Researcher: The target is an HTH iclR-type domain-containing protein from Microbacteriaceae, possibly just one domain of it: MADLSCLELQLALNTVEGVELMRALDSGPLTLSDLGRHTGVDVLPLARITRTLMGYGVLVRRQNGEYARTDISAREAVAH

The starting binder is a nanobody: QVQLVESGGGSVQAGGSLRLSCAASGVSVSILDMGWFRQAPGKQREFVAAIMSDDDETYYADSVKGRFTITRDNAKNTMYLQMDSLKPEDTAVYYCNAEYARTLLNTKSYWGQGTQVTVSS

Predicted complex (target, then binder):
């Protein structure tokens, strides 16, 4: 069963920008500005990617404004 | 067809304030994610502030946080940047930027022509 929302998640995770974002977070939480510096992605598309990943539970935004990976993998998020 | 026009730039002494406006035409600002960027001579363009269309969530560069405020007025189809406690380091051409919200596809970026802000010490 194809889910149109899964397409959006797959696009966020499988672009160069999405891969670089997830890799940048391997070493710990980062602000949106730090993610922009690490990935070279402009803020508006970067904000949309992070909001998509938070909607699927892949990322969480901490109270200090940093983004962190959750325990939920991209594969688990797509499956549900 | 989407056009963005900045206004409100000028010269001010350090510690002063300015309010920039970005008027949109050809589209409602209510369906745009919008932001401000700036570029000083000889430097790369840098992010200043952004406001998202669906919940008005805002983002700021660390260098302006607490001093600048981005807002949007849907009735006037205009985005604003209130700049307080200005420093000489804020001197730059400020650009309005917009993209259609809610899509990772067709992420076309629209830019204004810029407005100069000069802060003297």
């Amino acid at each position: 069963m194809a889910d149109l929302s899964c397409l959006e998640l797959q696009l966020a995770l499988n672009t160069v920008e999405g891969v670089e974002l997830m890799r940048a977070l391997d070493s710990g939480p980062l602000t949106l500005s730090d993610l922009g510096r690490h990935t070279g992605v402009d803020v508006l598309p970067l904000a949309r990617i992070t909001r998509t990943l938070m909607g699927y539970g892949v990322l969480v935004r901490r109270q200090n404004g940093e983004y962190a990976r959750t325990d939920i993998s991209a594969r688990e998020a797509v499956a549900h | 067809q989407v056009q963005l026009v900045e206004s409100g730039g000028g010269s001010v002494q350090a510690g002063g304030s300015l309010r920039l406006s970005c008027a949109a035409s050809g589209v409602s600002v209510s369906i745009l994610d919008m932001g401000w960027f700036r570029q000083a001579p000889g430097k790369q363009r840098e992010f200043v502030a952004a406001i998202m269309s669906d919940d008005d969530e805002t983002y700021y560069a660390d260098s302006v946080k607490g001093r600048f405020t981005i807002t949007r007025d849907n009735a006037k189809n205009t985005m604003y940047l209130q700049m307080d406690s200005l420093k000489p380091e804020d001197t730059a051409v400020y650009y309005c930027n917009a993209e259609y919200a809610r899509t990772l596809l067709n992420t076309k970026s629209y830019w204004g022509q810029g407005t100069q802000v000069t802060v003297s010490s």

What is the site like?

Modeller: Numbered sequentially, as both chains are here, the target offers helical residues Glu8, Leu11, Ala12, Leu32, Ser33, Val43, Leu44, Pro45, Ala47, Arg48, Ile49 and Arg51, strand residues Arg61 and Tyr67, and loop residue Asp42. All structures and binding outcomes here are computed, not measured. The starting nanobody, our first working design, has no reliable pose.

Researcher: How do glutamate in place of Asp54 in CDR2 and aspartate in place of Tyr100 in CDR3 affect binding?

Modeller: Negligibly, the prediction says. One replacement lengthens an acid and the other trades a ring for a charge, but the pose stays uncertain. Neither is kept.

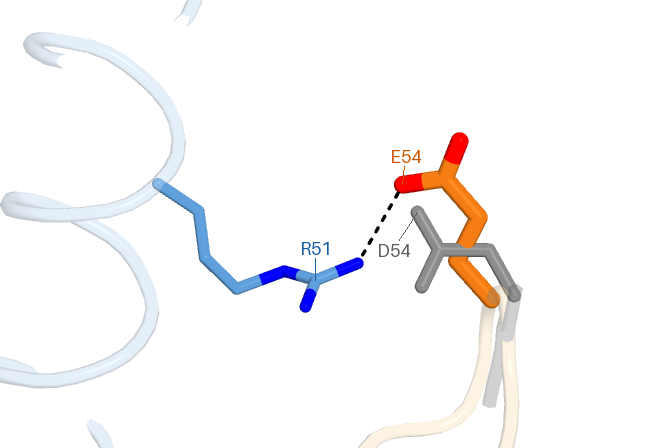
Glutamate in place of Asp54 with target Arg51, showing the old side chain in gray, the new in orange and the target's residues in blue. Each close-up shows one of several predicted models, with close polar atoms joined by dashes; a bond that most other predictions lack is treated as absent in the text.

Researcher: What follows from glycine in place of Asp33 in CDR1 and alanine in place of Asp54?

Modeller: Decline, as predicted. Losing two acids may suit an arginine-rich site poorly, though no dependable contacts show it.

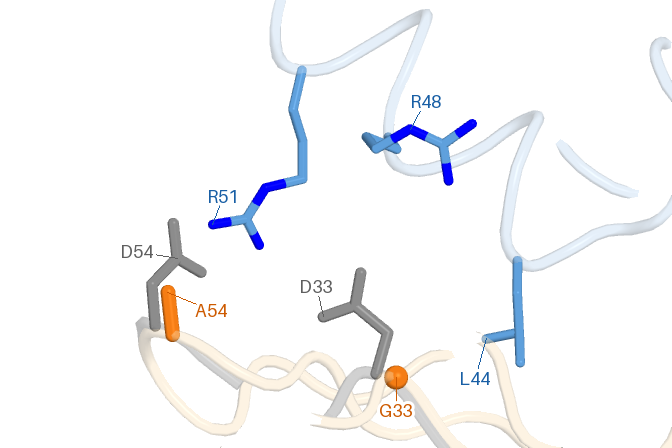
Glycine at 33 and alanine at 54, with target Leu44, Arg48 and Arg51.

Researcher: Weaker or stronger: tryptophan in place of Met52 and glutamine in place of Glu57, both in CDR2, with aspartate in place of Arg102 in CDR3?

Modeller: Weaker, in the model. Bulk and charge change together, and without a settled pose the cause is unclear.

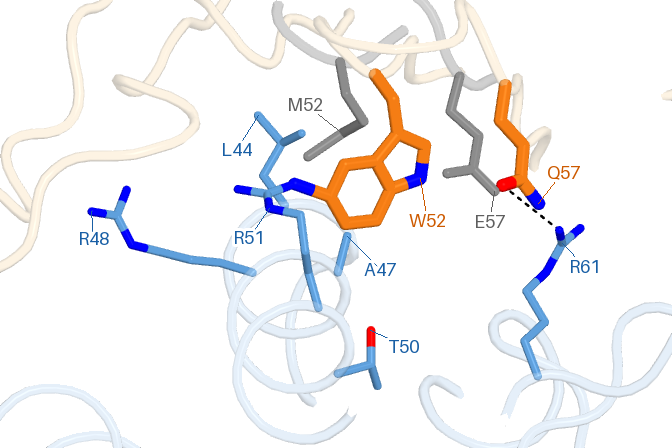
Tryptophan at 52 and glutamine at 57, with target Ala47, Arg48, Arg51 and Arg61.

Researcher: True or false: glutamate in place of Asp55 in CDR2 boosts affinity.

Modeller: False; predicted affinity stays about level. The longer acid brings no clear pose, so Asp55 stays.

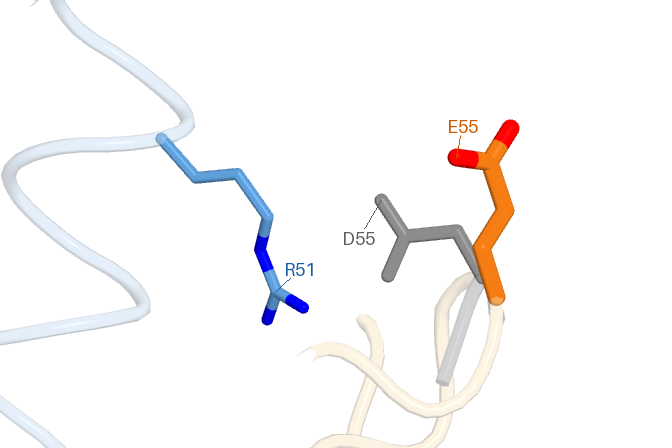
Glutamate at 55, with target Arg51.

Researcher: Do tyrosine in place of Glu57, arginine in place of Tyr59 in CDR2 and asparagine in place of Leu104 in CDR3 impair binding?

Modeller: Yes, predicted binding is impaired. Added positive charge or a lost hydrophobic side chain could matter, but the pose is too uncertain to tell.

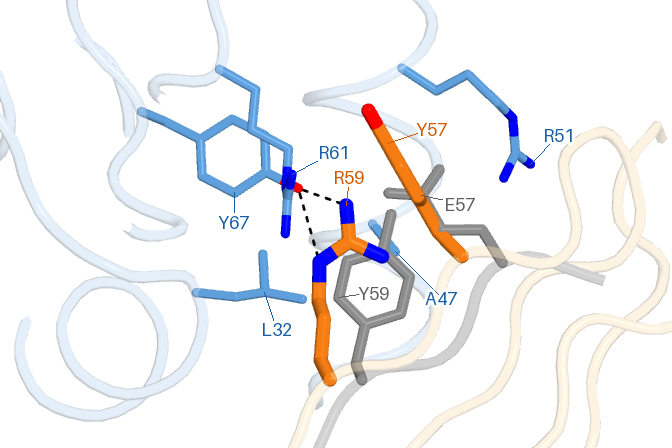
Tyrosine at 57 and arginine at 59, with target Leu32, Arg51 and Arg61.

Researcher: Would arginine in place of Glu57, serine in place of Tyr59 and lysine in place of Arg102 bind weaker than the working design, or stronger?

Modeller: Weaker, the model suggests. Reversing the charge at 57 might repel the target's arginines, though no trustworthy contacts confirm that.

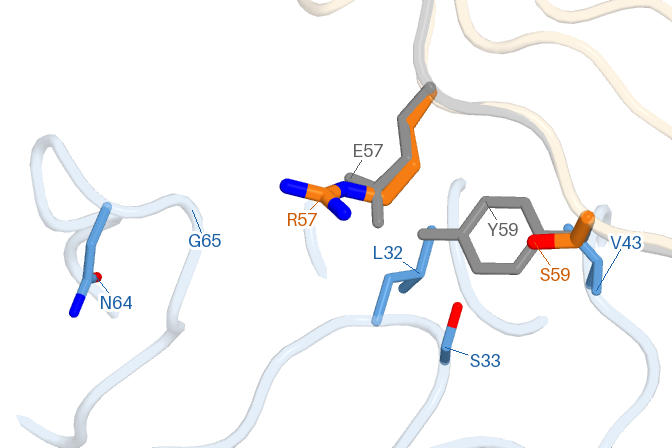
Arginine at 57 and serine at 59, with target Leu32, Ser33 and Val43 and the old binder overlaid on the new pose.

Researcher: What is the impact of arginine in place of Gly35 in CDR1 and aspartate in place of Arg102?

Modeller: Negative, by prediction. Arginine may crowd a position that had no side chain, but the pose remains unresolved.

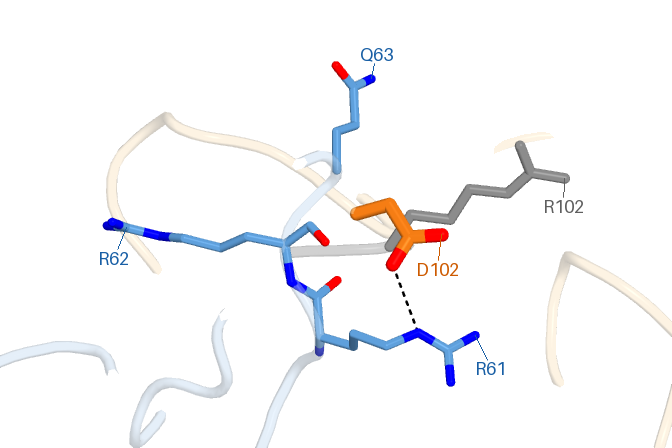
Aspartate at 102, with target Arg61, Arg62 and Gln63 and the old binder overlaid on the new pose.

Researcher: A verdict on aspartate in place of Met52 and leucine in place of Tyr59?

Modeller: Decline, in the computation. A hydrophobic chain and an aromatic ring both go, with no firm contacts to explain the result. The starting sequence remains the working design.

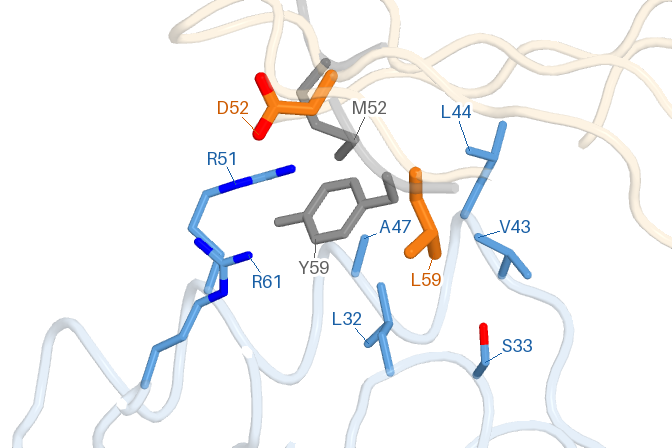
Aspartate at 52 and leucine at 59, with target Leu32, Ala47 and Arg51.

Researcher: Weaker or stronger: glutamate in place of Asp54, alone?

Modeller: Stronger, the model predicts. A credible pose appears, with Glu54 forming a salt bridge to target Arg51, plausibly because it reaches one carbon further. In the first round, aspartate at 100 presumably cancelled this benefit. Glu54 joins the working design.

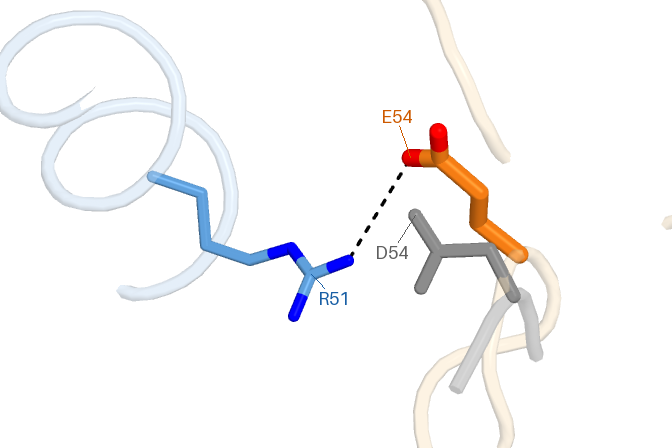
Glutamate at 54, with target Arg51.

Researcher: True or false: leucine in place of Met52 raises affinity.

Modeller: False; computed affinity goes down. Met52 rests against target Ala47 and Arg51, and with leucine the pose becomes uncertain. Both are hydrophobic, so methionine's flexible, unbranched shape may be what fits.

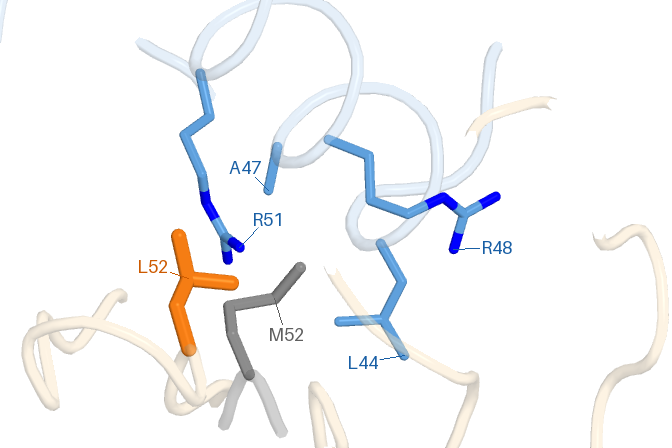
Leucine at 52, with target Ala47, Arg48 and Arg51.

Researcher: Is binding impaired by glycine in place of Asp56 in CDR2, with leucine in place of Glu99 and valine in place of Leu105 in CDR3?

Modeller: Yes, as modelled. Asp56 has no consistent contact, but Glu99 lies against target Leu44 and forms a salt bridge with Arg48, while Leu105 touches target Leu11. The variant has no reliable pose, perhaps from losing that bridge or shortening the chain at 105.

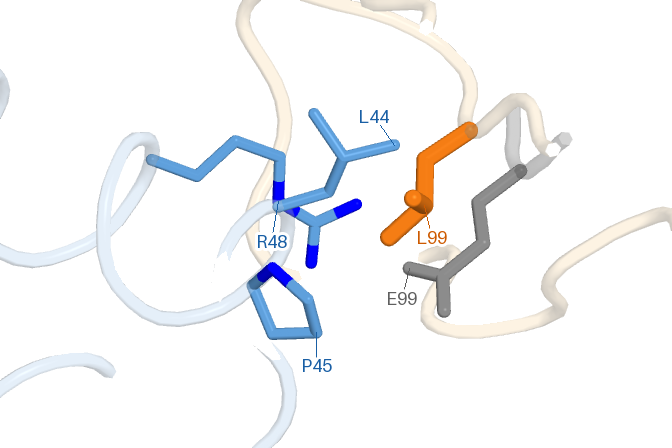
Leucine at 99, with target Leu44, Pro45 and Arg48.

Researcher: Would glycine in place of Met52, glycine in place of Asn97 in CDR3 and asparagine in place of Glu99 bind weaker or stronger?

Modeller: Far weaker, by prediction. The replacements remove Met52's packing, Asn97's light touch on target Leu44 and Glu99's charge. The pose dissolves, probably because too little is left to hold it.

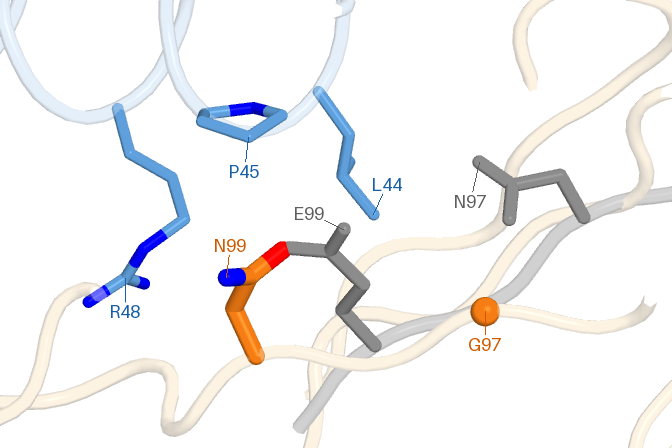
Glycine at 97 and asparagine at 99, with target Leu44, Pro45 and Arg48.

Researcher: How would you describe the impact of threonine in place of Met52, aspartate in place of Glu57 and tyrosine in place of Glu99?

Modeller: Negative, the model indicates. Glu57 bridges target Arg51 and Arg61, which a shorter acid may not manage, and Met52 and Glu99 also give up their contacts. With no dependable new pose, the three effects cannot be separated.

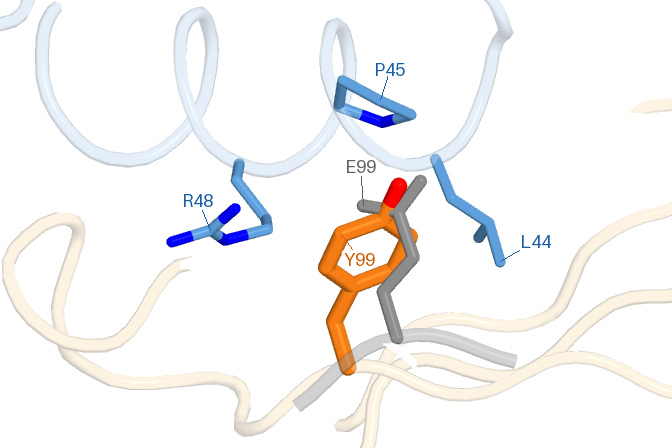
Tyrosine at 99, with target Leu44, Pro45 and Arg48.

Researcher: What about isoleucine in place of Ser53 in CDR2, phenylalanine in place of Tyr59 and tyrosine in place of Glu99?

Modeller: Improvement, as predicted. Ile53 grazes target Arg48, where serine had no lasting contact. Phe59 keeps target Leu32 and exchanges Ala47 for Arg61. Tyr99 gives up the salt bridge but covers target Leu44, Pro45 and Arg48, a surface that plausibly suits a ring.

Elsewhere, binder Glu54 picks up a bridge to Arg48 and Asn97 settles against Leu44, while Asp33 leaves Leu44. No single replacement can take the credit, though tyrosine at 99 evidently can be accommodated. All three enter the working design.

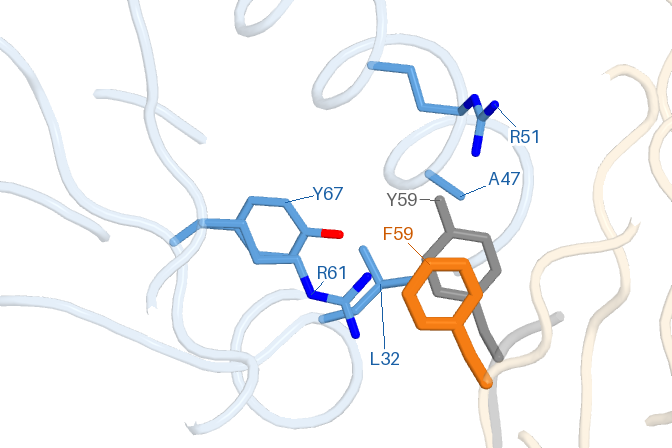
Phenylalanine at 59, with target Leu32, Ala47 and Arg61.

Researcher: Weaker or stronger: glutamine in place of Met52, tyrosine in place of Asp55 and phenylalanine in place of Leu104?

Modeller: Much weaker, in the prediction. The working design has Met52 on target Ala47 and Arg51, Asp55 bridging Arg51, and Leu104 on target Leu11 and Ala12. Added polarity, lost charge or extra bulk could each explain why the pose is no longer credible.

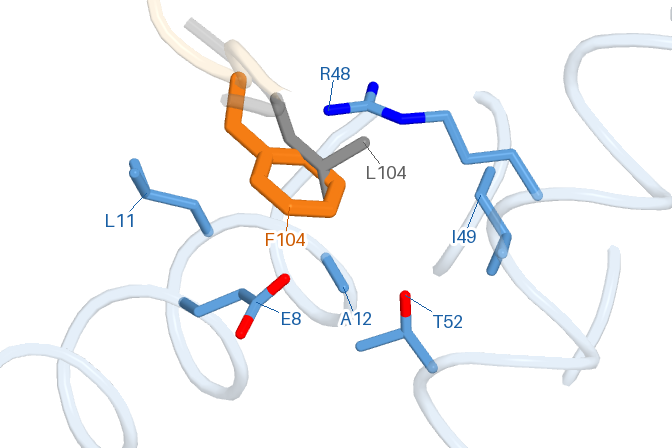
Phenylalanine at 104, with target Leu11, Ala12 and Ile49.

Researcher: True or false: glutamine in place of Met52, lysine in place of Phe59 and leucine in place of Arg102 boost affinity.

Modeller: False; predicted affinity falls sharply, and the pose becomes unreliable. Arg102 has no regular contact, so suspicion falls on Met52's lost packing and on lysine, which brings positive charge where Phe59 meets target Leu32 and Arg61.

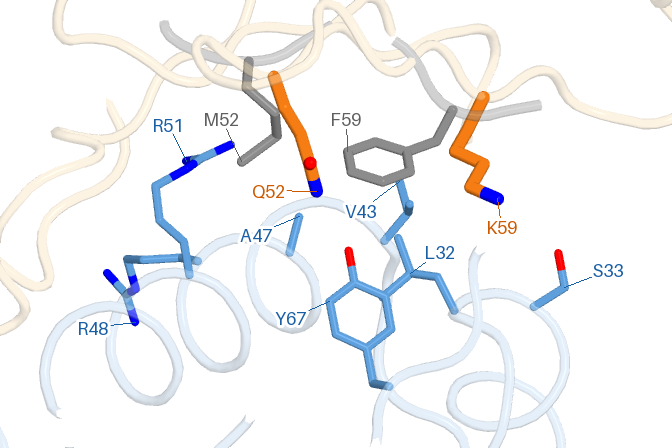
Glutamine at 52 and lysine at 59, with target Leu32, Ala47 and Arg51.

Researcher: Do valine in place of Ala50 in CDR2 and glutamate in place of Asn97 impair binding?

Modeller: No, they improve predicted binding. Alanine only brushes target Leu44, whereas the larger valine packs against it, and binder Asp33 regains contact with it. Glu97 still touches Leu44 but sits near the like charge of target Asp42. Better packing may outweigh that repulsion, though neither replacement appears alone. Both are kept.

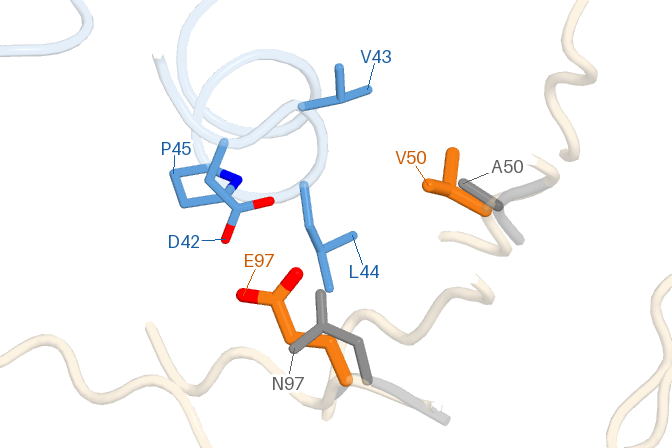
Valine at 50 and glutamate at 97, with target Asp42, Val43, Leu44 and Pro45.

Researcher: Which design is best overall?

Modeller: This last one, carrying Val50, Ile53, Glu54, Phe59, Glu97 and Tyr99. It is predicted to bind far better than the start, with moderate confidence in its interface: QVQLVESGGGSVQAGGSLRLSCAASGVSVSILDMGWFRQAPGKQREFVAVIMIEDDETFYADSVKGRFTITRDNAKNTMYLQMDSLKPEDTAVYYCEAYYARTLLNTKSYWGQGTQVTVSS

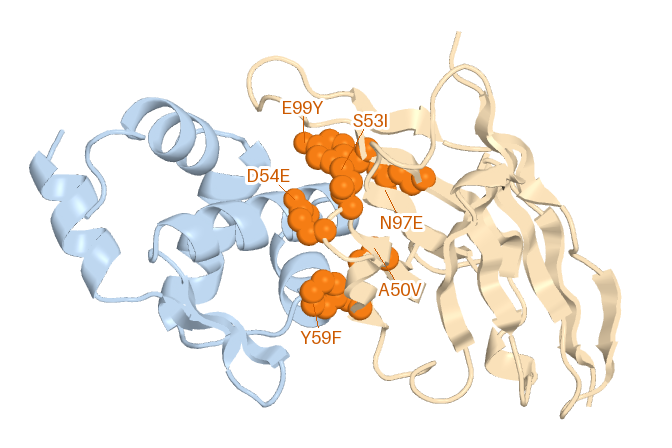
The final complex, with the target pale blue, the binder pale orange and side chains that differ from the start as orange spheres.

Researcher: What does this target want from a binder?

Modeller: The predictions favor acids facing its arginines: Glu54 for Arg48 and Arg51, Glu57 for Arg51 and Arg61, and Asp33 for Arg48. They also favor hydrophobic cover, with Val50 and Tyr99 around target Leu44, Met52 on Ala47, and Phe59 on Leu32. Framework Phe37 and Phe47 meet target Val43, while Leu104 and Leu105 meet target Leu11.

They disfavor replacing Met52, since every variant doing so fares worse, although only leucine appears alone. On the weaker evidence of combined replacements, they also disfavor removing those acids, putting positive charge at 57 or 59, and altering the two CDR3 leucines.